Designing a minibinder against a DUF4286 family protein

The target was a DUF4286 family protein from Planctomycetota, possibly a single domain of it.

Target sequence: MNAPALYEVEATFADHTVAERWVRWMLDEHITEVCRCGATMGRLIRIDGEKVRYVAQYEFASPGQLENYLQHHAPRLRAEGASRFPLELVSYSRRTGIILRPGG

Starting binder sequence: SRDADTVTLTYEADGEERTATLPRSSVPFEPLAEGGVELVLASPNYFAFRTPDGDYLLVKTDEDGKDHGFRVENSDKTPEEIVERFAEAIAEVR

Here is the predicted structure of the unmutated complex.
Amino acid sequence: MNAPALYEVEATFADHTVAERWVRWMLDEHITEVCRCGATMGRLIRIDGEKVRYVAQYEFASPGQLENYLQHHAPRLRAEGASRFPLELVSYSRRTGIILRPGG
Amino acid sequence: SRDADTVTLTYEADGEERTATLPRSSVPFEPLAEGGVELVLASPNYFAFRTPDGDYLLVKTDEDGKDHGFRVENSDKTPEEIVERFAEAIAEVR
């Protein structure tokens, strides 16, 4: 039985204006494209606190589907992001996991 | 899928034609305002692409999930030297 997989990308910014452009790009284009490439859902969260920080969360139907995305699609999509938002302007931290459900 | 292709990089070293096989993907949408992105290296943990100014940017994700960027200046380097710089950068990040 395959559990759903989670892929999270945390983005931290020093500059609010850069972050606003990134959020617009994420909401208007990038999250949709990740879903076209295999994610079953995606959302963007502004993290409370003094840092300008957001988390993009993506769900995949299984760890295998996430691995397929990371192997065959993510490099292009991440390169598009790095071209628009150089790593001098945004710091990324990424993680994966298995989605555990309440046992009912 | 239509989103990724493999590309063979052909270059000359010491008068010889050599090849390196690198993953490449097409940009399925309009290029960025300053041009499109062409991958020259791709894997789940790292990728590299040629920037509009002609240099390369390599990005590798470390064991803690943090992205690290390396610019490889293309000026006066052979393709073999560029590939060696990629390999060094990949090895530098755990």

Every structure here was computed, and effects on binding were inferred from those models rather than measured.

We began with the binder swaps E30D, L32R and E38R, which together were predicted to be severely damaging. No reliable complex emerged. None of these positions had been in steady contact with the target, so lost contacts could not explain the result.

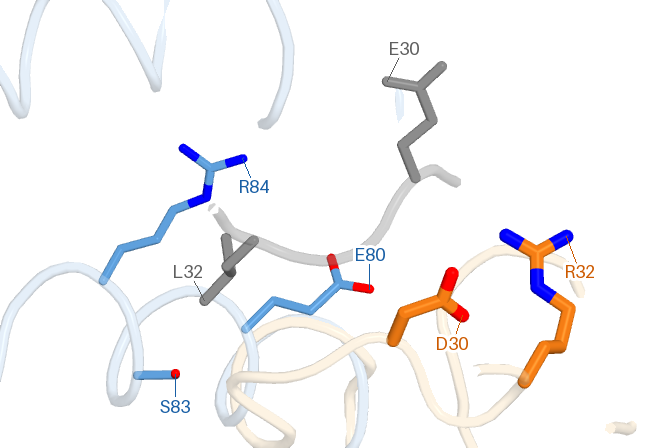
L32R and E30D on the earlier pose near target E80, S83 and R84, with old side chains gray, new ones orange and target residues blue. These views use one predicted model apiece and draw its polar contacts as dashes; the description keeps to bonds found in a majority of the models.

With V37N, L39Y and L57W, predicted affinity was far lower. Binder V37 had rested against target A79 and E80, and L39 against P75 and R76, while L57 only grazed A82. Adding polarity and bulk to these strands may have spoiled the fit, but the model was too uncertain to show how.

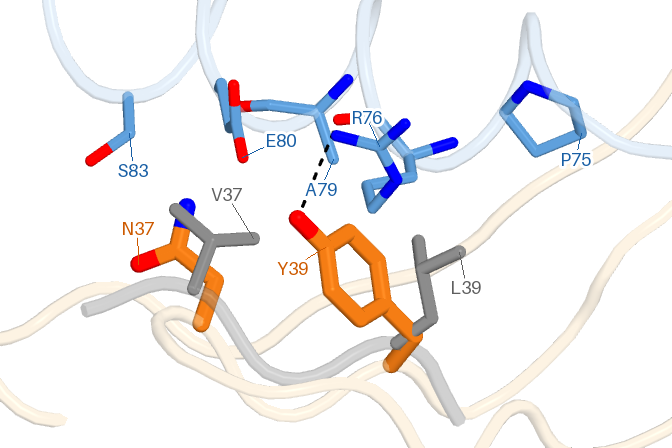
L39Y and V37N with target P75, R76, A79, E80 and S83.

The next candidate, R2E, P31D and L32R, was predicted to impair binding greatly and had no dependable pose. The original residues had all lacked steady target contacts. L32R had now appeared twice, although never alone.

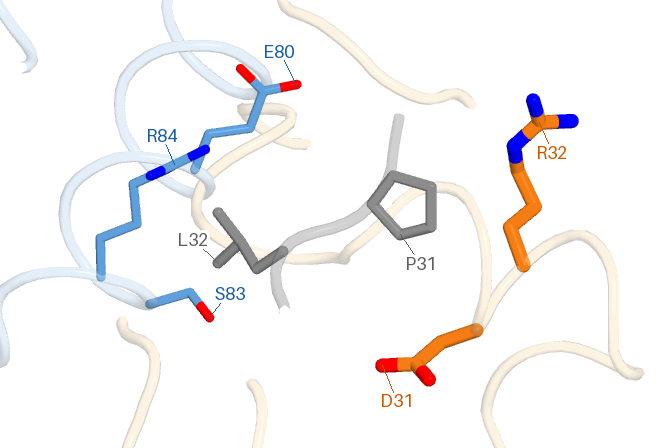
L32R and P31D on the earlier pose near target E80, S83 and R84.

Combining P44F, F49Y and D64E sharply lowered predicted affinity, leaving the pose unresolved. Binder P44, in a loop, had lain against target L70 and Q71 and hydrogen-bonded to R78 through its backbone. F49 had covered A79, A82 and S83, whereas D64 only brushed S93 and R94. A larger loop residue or an added hydroxyl could have disturbed that close packing.

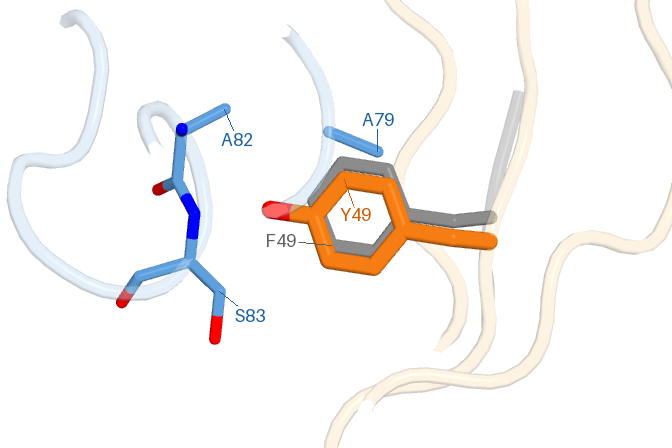
F49Y with target A79, A82 and S83.

R2A, A13V and L32R came next and were predicted to be highly damaging. Again, positions without steady contacts changed and no trustworthy complex formed. The recurrence of L32R made it a suspect, perhaps because arginine brought positive charge near target R84, but that remained an inference.

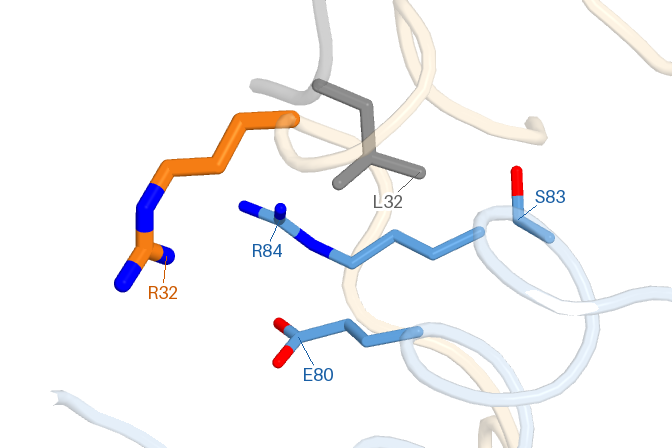
L32R on the earlier pose near target E80, S83 and R84.

Swapping in L39Y, L57A and V59M was predicted to diminish binding drastically, with no credible pose. Binder L39 had met target P75 and R76, V59 had met L87, and L57 had scarcely reached A82. Longer side chains at 39 and 59 may have crowded contacts that compact aliphatic residues already filled.

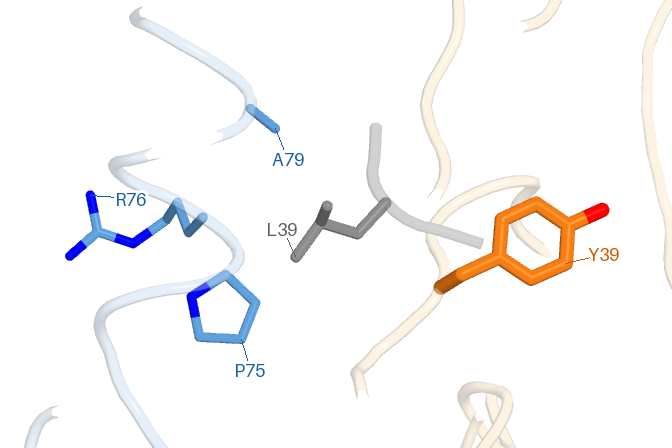
L39Y with target P75, R76 and A79.

The trio R2E, F29A and A33L was predicted to be tolerated, performing about as well as the start. These positions had no steady target contacts before or after, though binder V37 lost its contact with target E80. The starting design remained the running best.

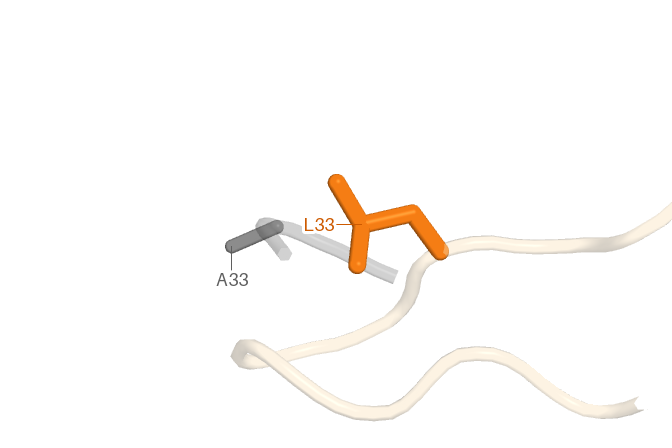
A33L, with the old binder laid onto the new pose and no target residue close enough to draw.

For R2P, L39P and L57V, predicted affinity was lower. Binder P39 kept the contacts with target P75 and R76 and added A79, while V57 lost the faint touch on A82 and P2 stayed clear. Binder R71 also gained a salt bridge to target E88. So why the decline? The contacts did not say, although proline lacks a backbone hydrogen-bond donor and often strains a strand.

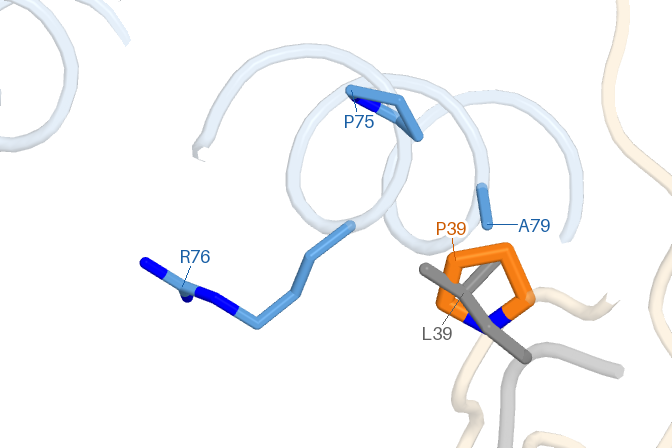
L39P with target P75, R76 and A79.

Next, R2W, A4D and D67Q were predicted to impair binding severely, and the binder could not be placed with confidence. Only D67 had been engaged, forming salt bridges with target R78 and R94, packing against Y92 and R94, and hydrogen-bonding to the Y92 backbone. Neutral glutamine cannot form salt bridges, which made it the likeliest cause.

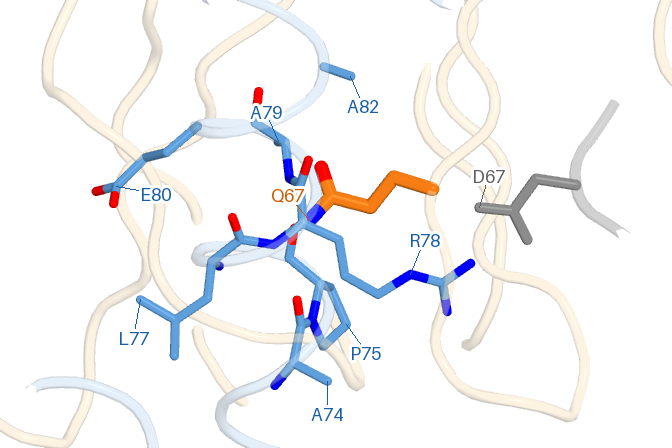
D67Q on the earlier pose, with target residues including P75, R78 and A82.

A33L, L57H and K66V together were predicted to boost binding. Where alanine had made no steady contact, binder L33 now leaned on target R76 and E80, plausibly using the nonpolar stretches of their side chains. H57 lost the light touch on A82, and V66 skimmed Y92 and S93 but no longer S91. Meanwhile, binder V37 left A79 and E80, and L39 left P75. A33L had made no such contact in its earlier setting, so it could not take sole credit. This candidate became the running best, and all three swaps were carried forward.

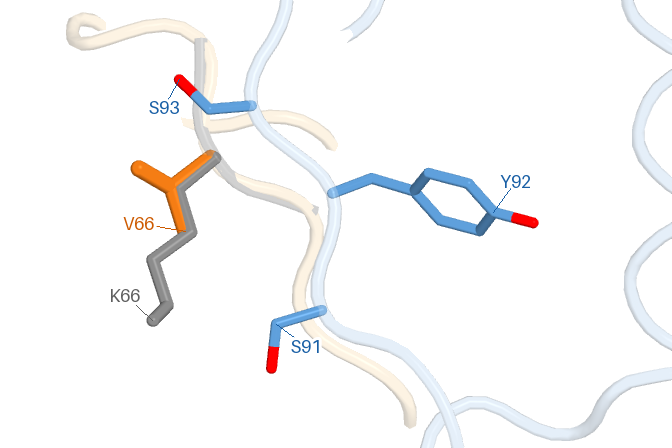
K66V with target S91, Y92 and S93.

On that background, D64E, V83Y and F86M were predicted to be advantageous. Binder E64 just reached target R94, where aspartate had brushed both S93 and R94. Positions 83 and 86, in the binder's helix, had no steady target contact before or after. The contacts left the gain unexplained, though packing within the binder might have changed. These swaps were also kept, giving a new running best.

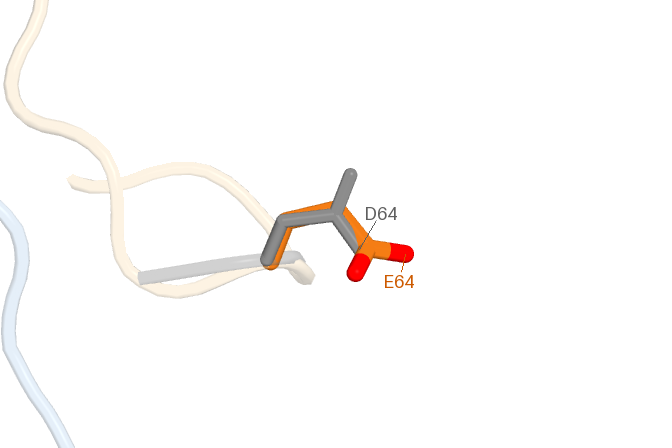
D64E, with no target residue close enough to draw.

We then came to P44D, F47Y and D67G, whose predicted affinity fell far below that of the running best. No convincing pose remained. Binder P44 had contacted target L70 and Q71, and F47 had spanned P75, R78, A79 and A82. Both became more polar, while glycine removed the carboxylate that had paired with R78 and R94. Any of these could have mattered.

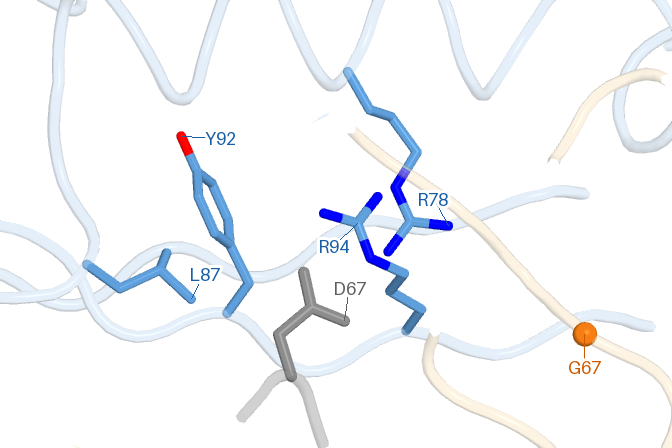
D67G on the earlier pose with target R78, L87, Y92 and R94.

F47W, V59D and E64D were predicted to be very damaging, and the complex was no longer well defined. Tryptophan may have been too large for binder F47's place on the target helix, and aspartate put a charge where V59 had packed against target L87. E64D merely restored the starting residue at a marginal contact.

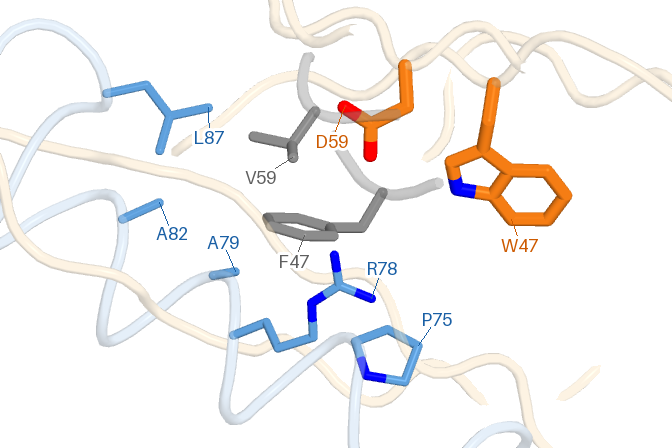
F47W and V59D on the earlier pose with target P75, R78, A79, A82 and L87.

Predicted binding also dropped steeply with A42K, F49L and E64T, which gave no reliable pose. Binder A42 had sat against target P75, possibly with little room for lysine. Leucine removed the flat ring covering A79, A82 and S83, while E64 had only a slight contact with R94 to lose.

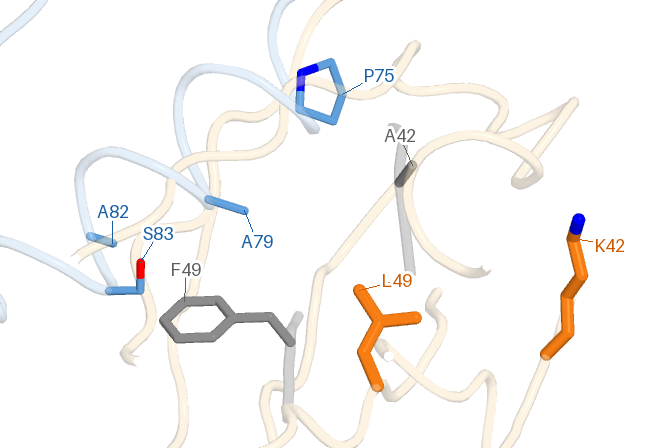
F49L and A42K on the earlier pose with target P75, A79, A82 and S83.

The candidate carrying L33I, F47M and H68N was predicted to diminish binding greatly, its placement uncertain. Binder L33 had lain on target R76 and E80, F47 on the helix from P75 to A82, and H68 only lightly on L87. Isoleucine and methionine are still hydrophobic, which hinted that shape mattered too.

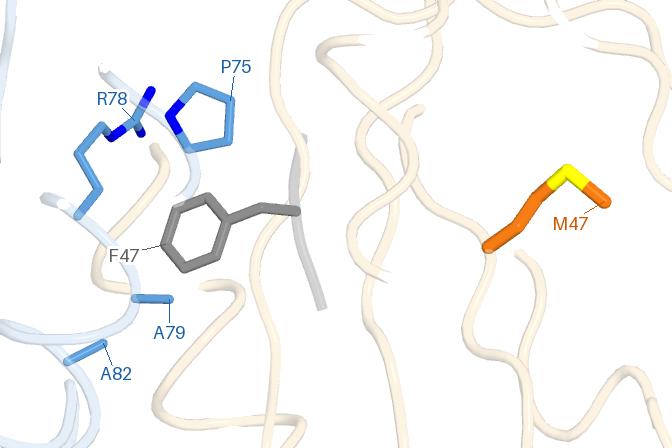
F47M on the earlier pose with target P75, R78, A79 and A82.

With F47L, F49N and G65S, predicted affinity was again much lower and the pose unreliable. Both binder rings that had shared target A79 and A82 were gone. G65 had made a backbone hydrogen bond with target R94. Serine can make that bond in principle, but may not have suited the space or backbone shape.

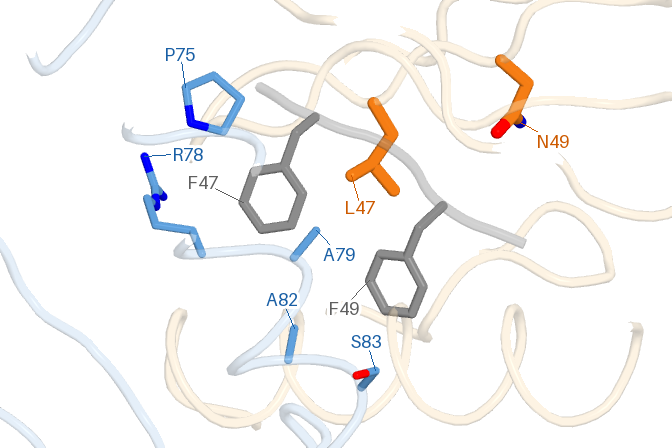
F47L and F49N on the earlier pose with target P75, R78, A79, A82 and S83.

L39Q, F47P and F49L were predicted to impair binding heavily, yielding no believable complex. Binder L39's contact with target R76 passed to a polar residue, and both rings were again removed from the target helix. Proline may also have distorted the strand that carried them.

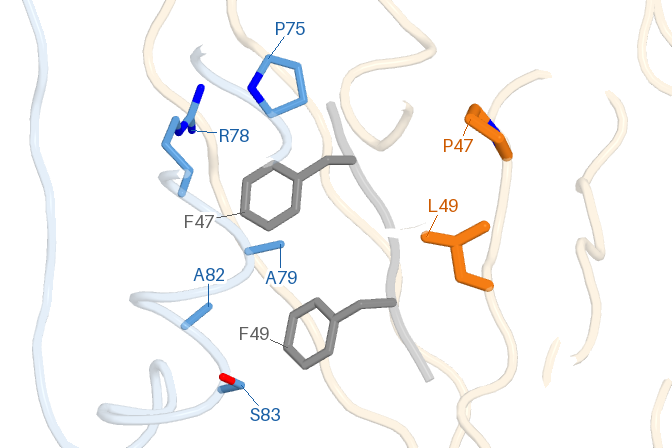
F47P and F49L on the earlier pose with target P75, R78, A79, A82 and S83.

Turning to L33Q, L39E and G65Q, we saw a large fall in predicted affinity and no settled pose. Both binder leucines had packed on target R76. Although glutamate could in principle pair with arginine, the result suggested that nonpolar packing suited this spot better. Glutamine also added bulk where G65 had met the R94 backbone.

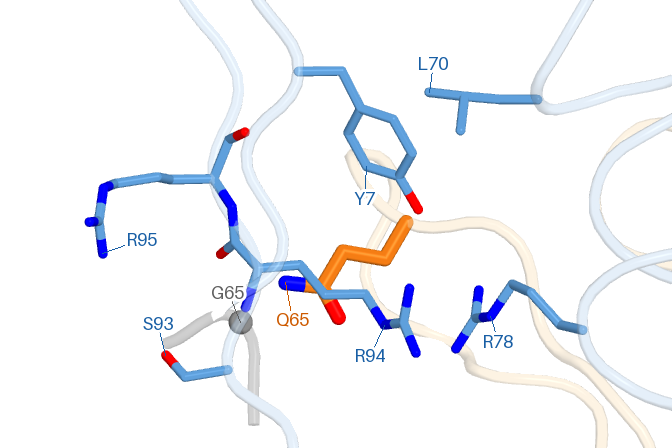
G65Q on the earlier pose, with target residues including L70, R78, S93 and R94.

A42G, F49L and G65T were predicted to be strongly damaging, without a dependable complex. The binder lost the methyl group that had touched target P75 and the ring over A79, A82 and S83, and gained a branched side chain beside R94. Every replacement of F49 or G65 had fared badly, though always alongside other swaps.

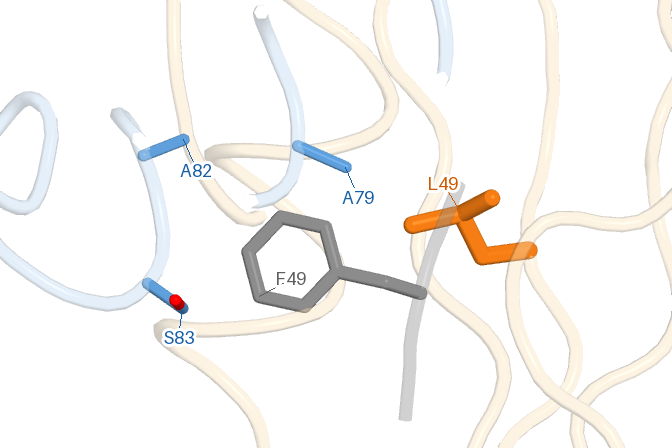
F49L on the earlier pose with target A79, A82 and S83.

The best design overall therefore carried A33L, L57H, D64E, K66V, V83Y and F86M. Its predicted binding was far better than the start's, and its interface was modelled with confidence.

Final binder sequence: SRDADTVTLTYEADGEERTATLPRSSVPFEPLLEGGVELVLASPNYFAFRTPDGDYHLVKTDEEGVDHGFRVENSDKTPEEIYERMAEAIAEVR

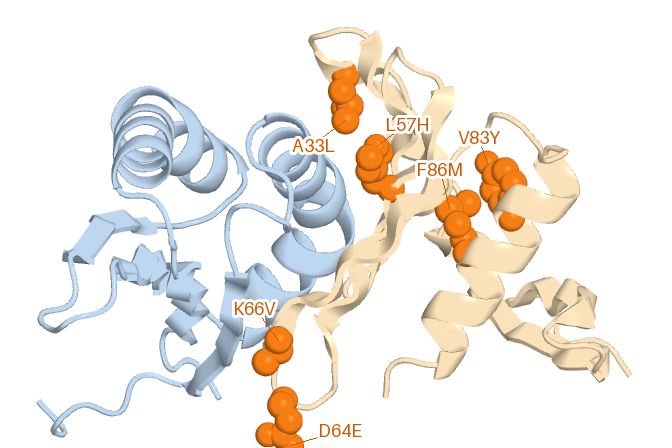
The final complex, with the target pale blue, the binder pale orange and the changed side chains as orange spheres.

So what did this target want? The predictions favored a largely nonpolar sheet laid against its helix. Binder F47 and F49 supplied flat rings across target P75, R78, A79, A82 and S83. Around them sat leucines at 33 and 39 on R76, valines at 37 and 59 on S83 and L87, a small alanine at 42 on P75, and proline at 44 on L70 and Q71.

The predictions also favored precise polar partners. Binder G65 and D67 paired backbone to backbone with target R94 and Y92, and the negative charge of D67 met R78 and R94. Binder T61 hydrogen-bonded to R78, and E34 formed a salt bridge with R84, although neither position was varied.

The things to avoid, by these models, were replacing either phenylalanine, giving position 65 a side chain, removing the charge at 67, making the nonpolar contacts polar or bulky, and putting arginine at 32. Because swaps always came in groups, each warning rested on a pattern rather than an isolated test.